Editing a minibinder against a bacterial Rieske protein

The target, a bacterial Rieske (2Fe-2S) protein: MTELPVRTFRAVEPIADDTVVPYYFSDRKIRVSIARVGGRLYAFDDLCTCGDQSCPLSGGLLTGRTVMCQCHGSRYDVTNGAVVNGPAVKPLKVYEVQDRDSEIAIRL

The starting design, a helical minibinder of 92 residues: MKEIIEKFKKDPGKLFKEFQKLSDKELDEKFEEIKKYYSERAPEEIKEEVEKLIERYEKLMNEPNRGFYAFAFFSDLYFLFKEYEEEKKANN

This is the structural model for those sequences.
């Protein structure tokens, strides 16, 4: 079995359209950002892949389905993690996520 | 504007660093140059999207980290036009 279990949690407030909100999962030691684009949730690593300095993408700029890192100007497609422009070369890890009855379900 | 576009295609990270080194006066001039170039060339089908981006970034240029926002303004417009051109070819 290669899939991790689905985790559910309740956000303090609903994630607004065109926003990015970071969440820390201490048992996995990962920080994951969740964005709402066109009504749909997308989850991805909060830390950019563009260098040796970790920069939170939740502090960057979301435009449509792309987020731009404020440290080096790399841009990523949040729907699949692809690098849209460098200097980053490695894609973001993305996670399955959806709304479930006022909770967020994510597969880490 | 041809020079900025070619630099972005070749080395976007270097162009980003160049924007970050510009003075406030230079950033004001660059922002207006980008705005004029894309406003004058916007096909009717994307003119509203160009206007929305201009409005958004005119506000953001009042915030700290103006080099970042000027670069993001350029790159958003660059990709908006590129996507339009690709869609136009796919439909012909």
């Amino acid at each position: 079995m290669t899939e991790l279990p689905v985790r559910t949690f309740r956000a303090v407030e609903p994630i607004a359209d065109d926003t990015v909100v970071p969440y820390y999962f201490s048992d996995r030691k990962i920080r994951v950002s969740i964005a709402r684009v066109g009504g749909r949730l997308y989850a991805f690593d909060d830390l950019c892949t563009c260098g040796d300095q970790s920069c939170p993408l939740s502090g960057g700029l979301l435009t449509g389905r792309t987020v731009m890192c404020q440290c080096h100007g790399s841009r990523y497609d949040v729907t699949n993690g692809a690098v849209v422009n460098g200097p980053a070369v490695k894609p973001l890890k993305v996670y399955e996520v959806q709304d479930r009855d006022s909770e967020i379900a994510i597969r880490l | 504007m041809k020079e900025i576009i070619e630099k972005f295609k070749k080395d976007p990270g270097k162009l980003f660093k160049e924007f970050q080194k510009l003075s406030d006066k230079e950033l004001d001039e660059k922002f207006e140059e980008i705005k004029k170039y894309y406003s004058e060339r916007a096909p009717e089908e994307i003119k509203e999207e160009v206007e929305k981006l201009i409005e958004r970034y005119e506000k953001l240029m009042n915030e700290p980290n103006r080099g970042f926002y000027a670069f993001a303004f350029f790159s958003d417009l660059y990709f908006l036009f590129k996507e339009y051109e690709e869609e136009k070819k796919a439909n012909n």

The site includes the target's strand residues Leu61, Thr63, Met68 and Arg75, along with its loops at Gln70 to His72 and Val84 to Pro87. All structures and outcomes here are computed rather than measured, so read each effect on binding as a prediction. Residues belong to the binder unless marked as the target's.

1. Problem: Do Leu53Asp, Glu55Arg and Asn65Arg together improve or worsen binding? Solution: They are predicted to improve it, and all three are kept. Loop residue Asn65 only grazes target Gln70, whereas the longer Arg65 hydrogen-bonds to it and to the backbone of target Gly59. Neither Asp53 nor Arg55 makes steady contact, and Arg56 shifts its packing from target Leu61 to target Thr63. The new hydrogen bonds may help, but no edit is tested alone.

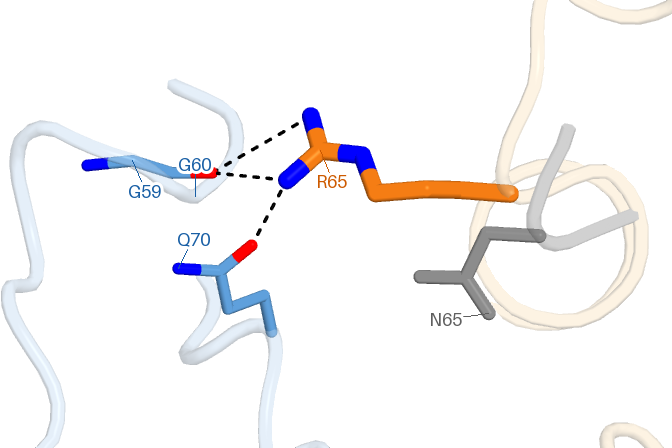
Asn65Arg is shown with the old side chain in gray, the new one in orange, and target Gly59, Gly60 and Gln70 in blue. Only one of the repeated predictions is pictured each time, with dashes for its possible hydrogen bonds; the discussion ignores those that don't recur across predictions.

2. Problem: Does Lys47Arg improve binding, or is it a liability? Solution: Neither; it is predicted to be about neutral, so Lys47 stays. The edit preserves a positive charge on helix 4, where neither side chain steadily touches the target. Arg56 loses its backbone bond to target Leu62 and its packing against target Thr63, at no evident cost.

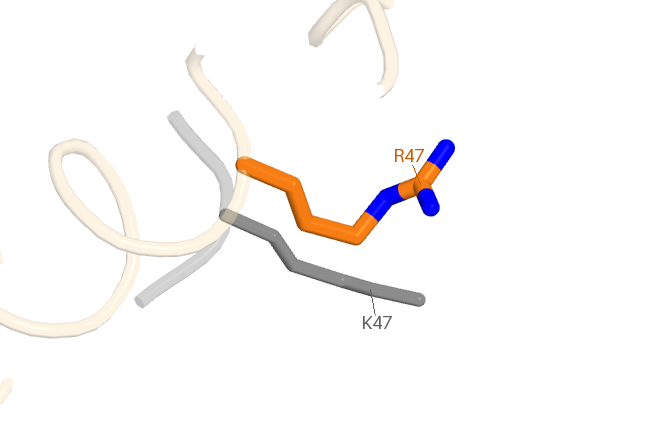
Lys47Arg is shown, with no target residue close enough to draw.

3. Problem: How does binding shift, if at all, with Arg56Leu, Tyr57Arg and Asp76Ala? Solution: Predicted binding shifts downward, and the edits are dropped. Leu56 loses arginine's hydrogen bonds to target Leu62 and Thr63. Arg57 still bonds to target Thr63 but no longer rests against target Leu61. Ala76 gives up a hydrogen bond to target Thr63 and a salt bridge to target Arg75. A new bond from the Ala72 backbone to target Arg75 apparently cannot make up for this thinner polar network.

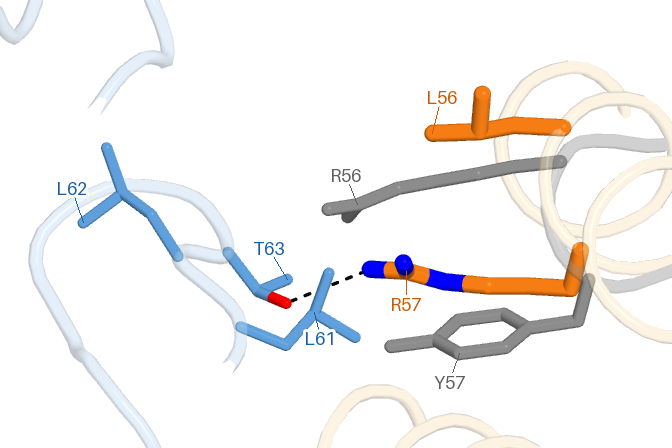
Tyr57Arg and Arg56Leu appear with target Leu61, Leu62 and Thr63.

4. Problem: Good or bad for binding: Phe16Tyr, Phe68Thr and Phe79Gly? Solution: Very bad, by prediction, and none is kept. In the best design so far, Phe16 lies against target Cys71, His72 and Gly73; Phe68 against target Gly60, Leu61, Met68 and Gln70; and Phe79 against target Arg75, Val84 and Asn85. The edited binder cannot be placed reliably. Removing two rings and adding a hydroxyl to another plausibly undermines this broad packing.

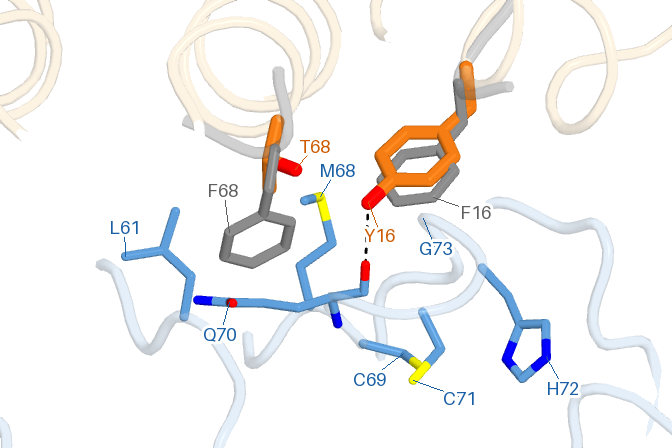
Phe16Tyr and Phe68Thr appear with target Leu61 and Met68 through Gly73.

5. Problem: Can you tell whether Tyr57His, Leu60Trp and Ala72Ile improve or worsen binding? Solution: They worsen predicted binding greatly and are discarded. Beforehand, Tyr57 contacts target Leu61 and Thr63, Leu60 brushes target Leu61, and Ala72 sits against target Met68. Added bulk at 60 or 72 could crowd the interface, but the new pose is too uncertain to show a cause.

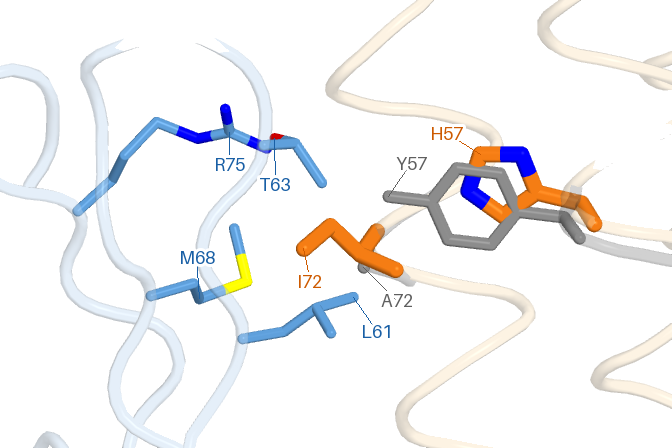
Ala72Ile and Tyr57His appear with target Leu61, Thr63, Met68 and Arg75.

6. Problem: Do Gly13Pro, Phe68Trp and Ala72Leu improve binding, or are they a liability? Solution: They are a large predicted liability and are dropped. Gly13 lightly touches target His72, Gly86 and Pro87, while Phe68 and Ala72 both meet target Met68. No dependable arrangement emerges after editing. Proline may distort helix 2, and the larger side chains may not fit around the target's methionine.

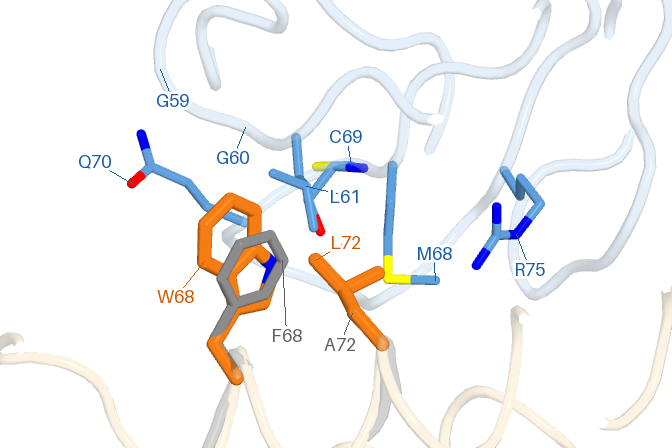
Phe68Trp and Ala72Leu are laid onto the earlier design's pose, beside target residues including Leu61, Met68 and Gln70.

7. Problem: How does binding shift, if at all, with Ser39Thr? Solution: Predicted binding hardly shifts, so Ser39 stays. Neither side chain at this helix 3 position holds a target contact, which probably explains why an extra methyl group matters so little.

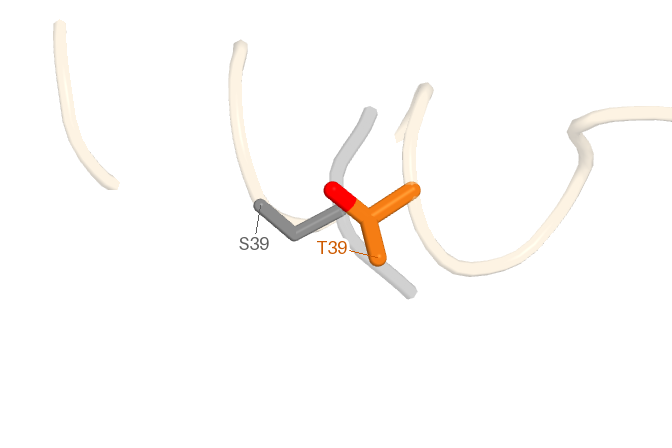
Ser39Thr is shown, with no target residue near enough to include.

8. Problem: Good or bad for binding: Phe8Leu, Arg65Gly and Ala72Leu? Solution: Very bad in the prediction, so the best design so far stands. Phe8 normally leans on target Asn85, Arg65 bonds to target Gly59 and Gln70, and Ala72 meets target Met68. The new binder's placement is unresolved. Losing the ring or the arginine could hurt, although enlarging Ala72 is a feature shared with designs 5 and 6.

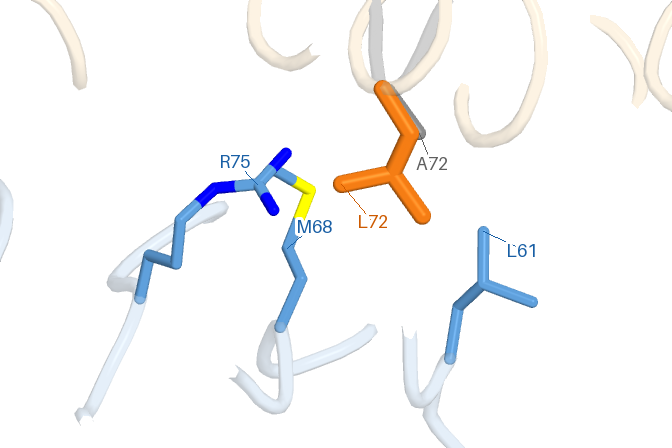
Ala72Leu is laid onto the earlier design's pose, with target Leu61, Met68 and Arg75.

9. Problem: Does Ala72Trp improve or worsen binding? Solution: It sharply worsens predicted binding, and Ala72 stays. Alanine's methyl group fits against target Met68, whereas the tryptophan design finds no trustworthy pose. Here a single edit is enough. The likely reason is that helix 5 lies too close to the target to admit a big side chain, which also fits the designs carrying isoleucine or leucine here.

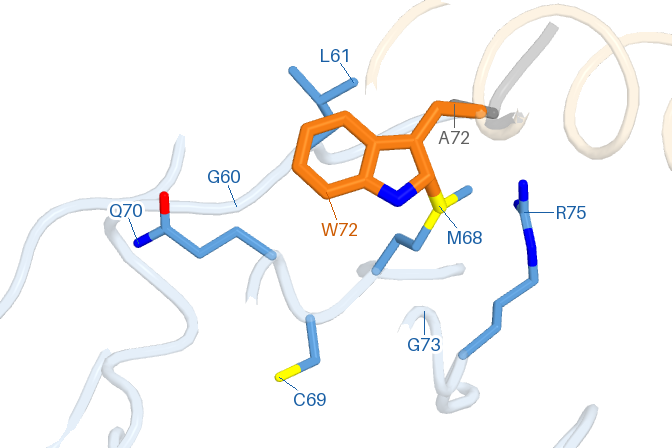
Ala72Trp appears with target residues including Leu61, Met68, Gln70 and Arg75.

10. Problem: Do Leu80Ala, Glu83Lys and Glu87Ala improve binding, or are they a liability? Solution: They improve predicted binding, and all three are carried forward. None of these helix 5 positions steadily touches the target before or after, so contacts do not explain the gain. A more positive net charge or alanine's preference for helices might contribute.

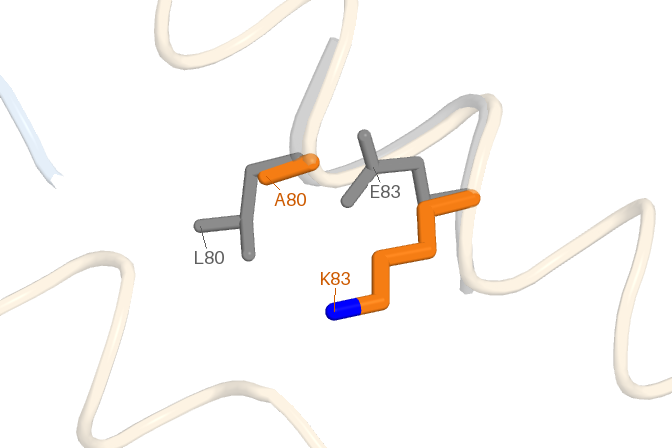
Leu80Ala and Glu83Lys are shown, with no target residue close enough to draw.

11. Problem: How does binding shift, if at all, with Gly13Trp, Ser75Tyr and Phe79Trp? Solution: It is predicted to shift far downward, and the edits are dropped. Before editing, Gly13 skims the target's loops, Ser75 hydrogen-bonds to target Arg75, and Phe79 covers target Arg75, Val84 and Asn85. Every replacement is larger, so crowding is a reasonable guess, but the resulting complex is too uncertain to confirm it.

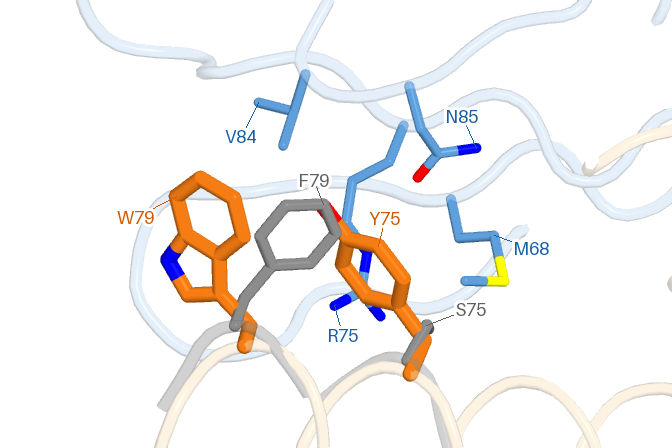
Ser75Tyr and Phe79Trp appear with target Met68, Arg75, Val84 and Asn85.

12. Problem: Good or bad for binding: Tyr57His? Solution: Good, by prediction, and this becomes the best design so far. Tyr57 presses against target Leu61, which the smaller histidine only grazes. However, Arg56 and Leu60 now settle against that leucine, and Arg56 gains a hydrogen bond to target Thr63. The smaller ring may let its neighbors fit better. This also suggests that design 5 suffers from its other edits, or from the combination.

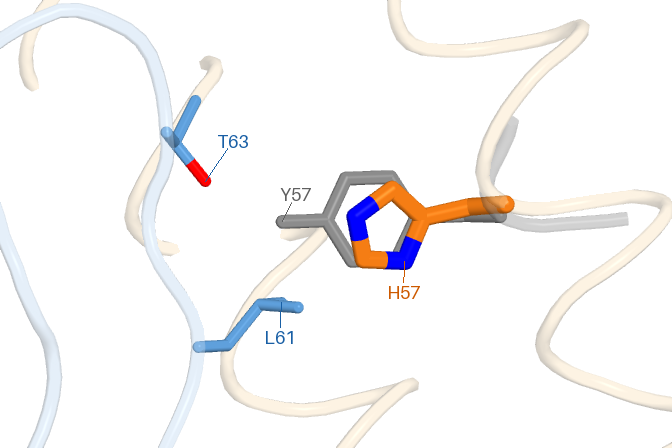
Tyr57His appears with target Leu61 and Thr63.

13. Problem: Do Phe8Ser, Phe68Met and Ala72Glu improve or worsen binding? Solution: They are predicted to worsen it greatly, and none is kept. The edits remove the Phe8 ring from target Asn85 and the Phe68 ring from the patch around target Leu61 and Met68. They also put a larger, charged group where Ala72 meets target Met68. Any of these could explain why no reliable pose remains.

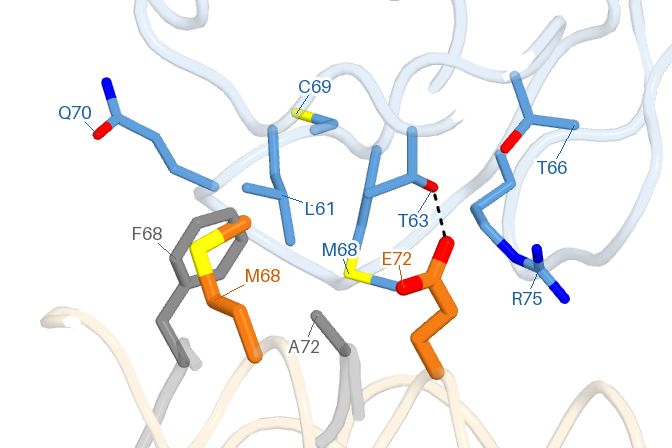
Phe68Met and Ala72Glu appear with target residues including Leu61, Met68, Gln70 and Arg75.

14. Problem: Does Asp76Asn improve binding, or is it a liability? Solution: Neither; predicted binding is about the same, and Asp76 stays. Both side chains touch and hydrogen-bond to target Thr63. Asparagine replaces the salt bridge to target Arg75 with a hydrogen bond, suggesting that size and polar partnering matter more here than negative charge.

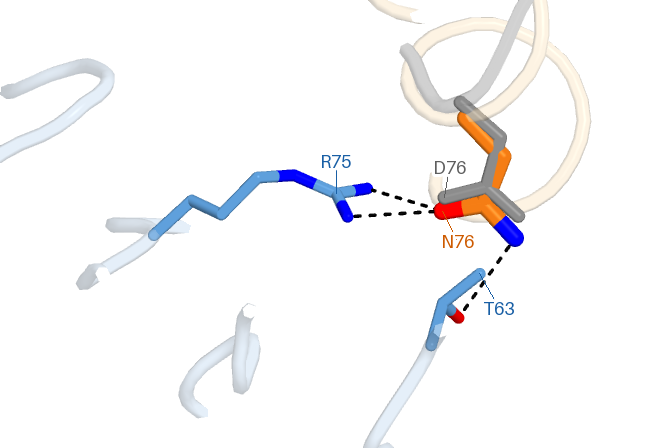
Asp76Asn appears with target Thr63 and Arg75.

15. Problem: How does binding shift, if at all, with Phe8Leu, Leu60Ile and Asp76Tyr? Solution: Predicted binding falls steeply, and the edits are discarded. Leu8 loses touch with target Asn85, as does Ile60 with target Leu61. Tyr76 lies against target Thr63 and Arg75 without aspartate's hydrogen bond or salt bridge. Arg56 also loses its contacts with target Leu61, Leu62 and Thr63, and Lys83 comes near the similarly charged Arg65. These changes seem to outweigh new packing between Phe71 and target Gly73.

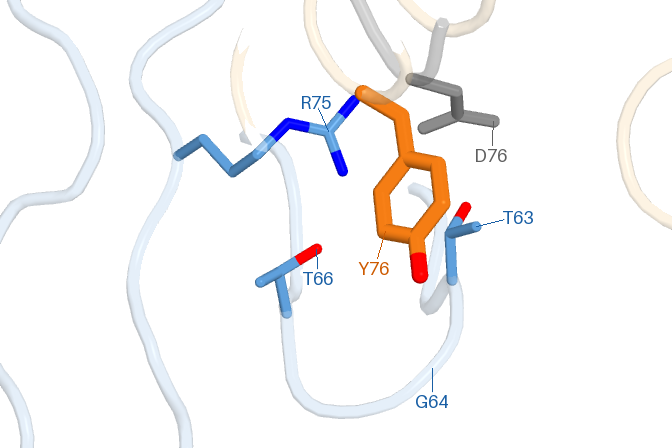
Asp76Tyr appears with target Thr63, Gly64, Thr66 and Arg75.

16. Problem: Good or bad for binding: Ile4Leu, Tyr69Lys and Lys89Ala? Solution: Very bad, as computed, and none is kept. Tyr69 rests on target Leu61, whereas Lys69 makes no lasting contact. Arg56 stops packing against target Leu61, and Phe79 against target Arg75, although Phe68 picks up target Cys69. Positions 4 and 89 have no steady contact either way, so losing the tyrosine is the likeliest cause, though it is not isolated.

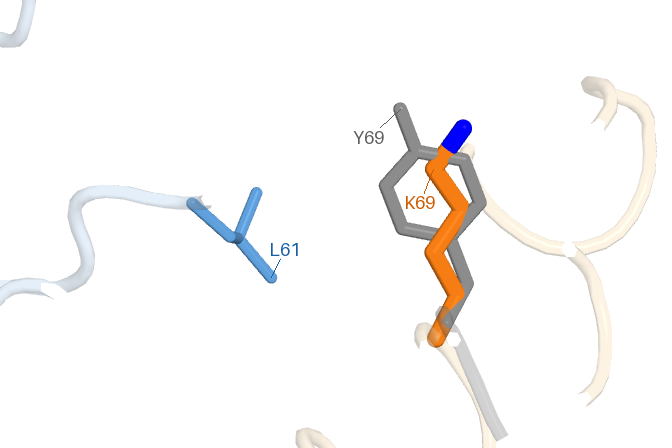
Tyr69Lys appears with target Leu61.

The best design overall is design 12, which carries Leu53Asp, Glu55Arg, Tyr57His, Asn65Arg, Leu80Ala, Glu83Lys and Glu87Ala. It is predicted to bind far better than the start, and its interface is modeled with confidence.

Its sequence: MKEIIEKFKKDPGKLFKEFQKLSDKELDEKFEEIKKYYSERAPEEIKEEVEKDIRRHEKLMNEPRRGFYAFAFFSDLYFAFKKYEEAKKANN

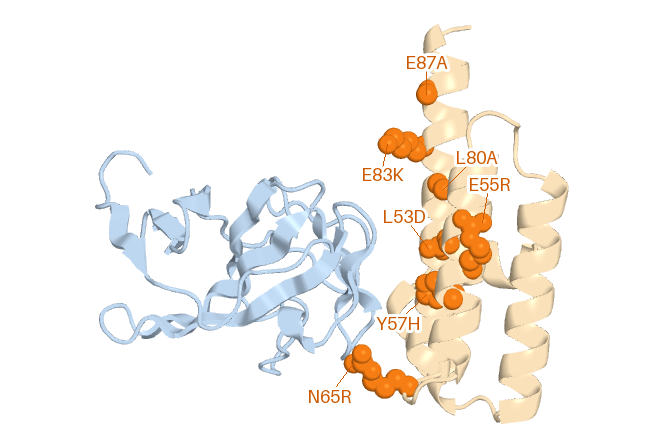
The whole final complex shows the target in pale blue and the binder in pale orange, with side chains that differ from the start as orange spheres.

What does this target want from a binder? The predictions favor nonpolar packing around target Leu61 and Met68, supplied by Leu60, Phe68, Tyr69, Phe71 and a small Ala72. Phe8, Pro12, Phe16 and Phe79 extend that packing over the target's loops. Among these positions, only 72 is tested alone.

Around this core, the predictions favor polar partners: Arg56 for target Leu62 and Thr63, Arg65 for target Gly59 and Gln70, Ser75 for target Arg75, and aspartate or asparagine at 76 for target Thr63 and Arg75. They prefer histidine to tyrosine at 57, and they favor Ala80, Lys83 and Ala87 as a group. They most clearly disfavor bulk at 72. The combined edits also argue against stripping away the aromatic rings of the core and loop contacts, enlarging several contact residues at once, or removing the hydrogen bonds at 56 and 76.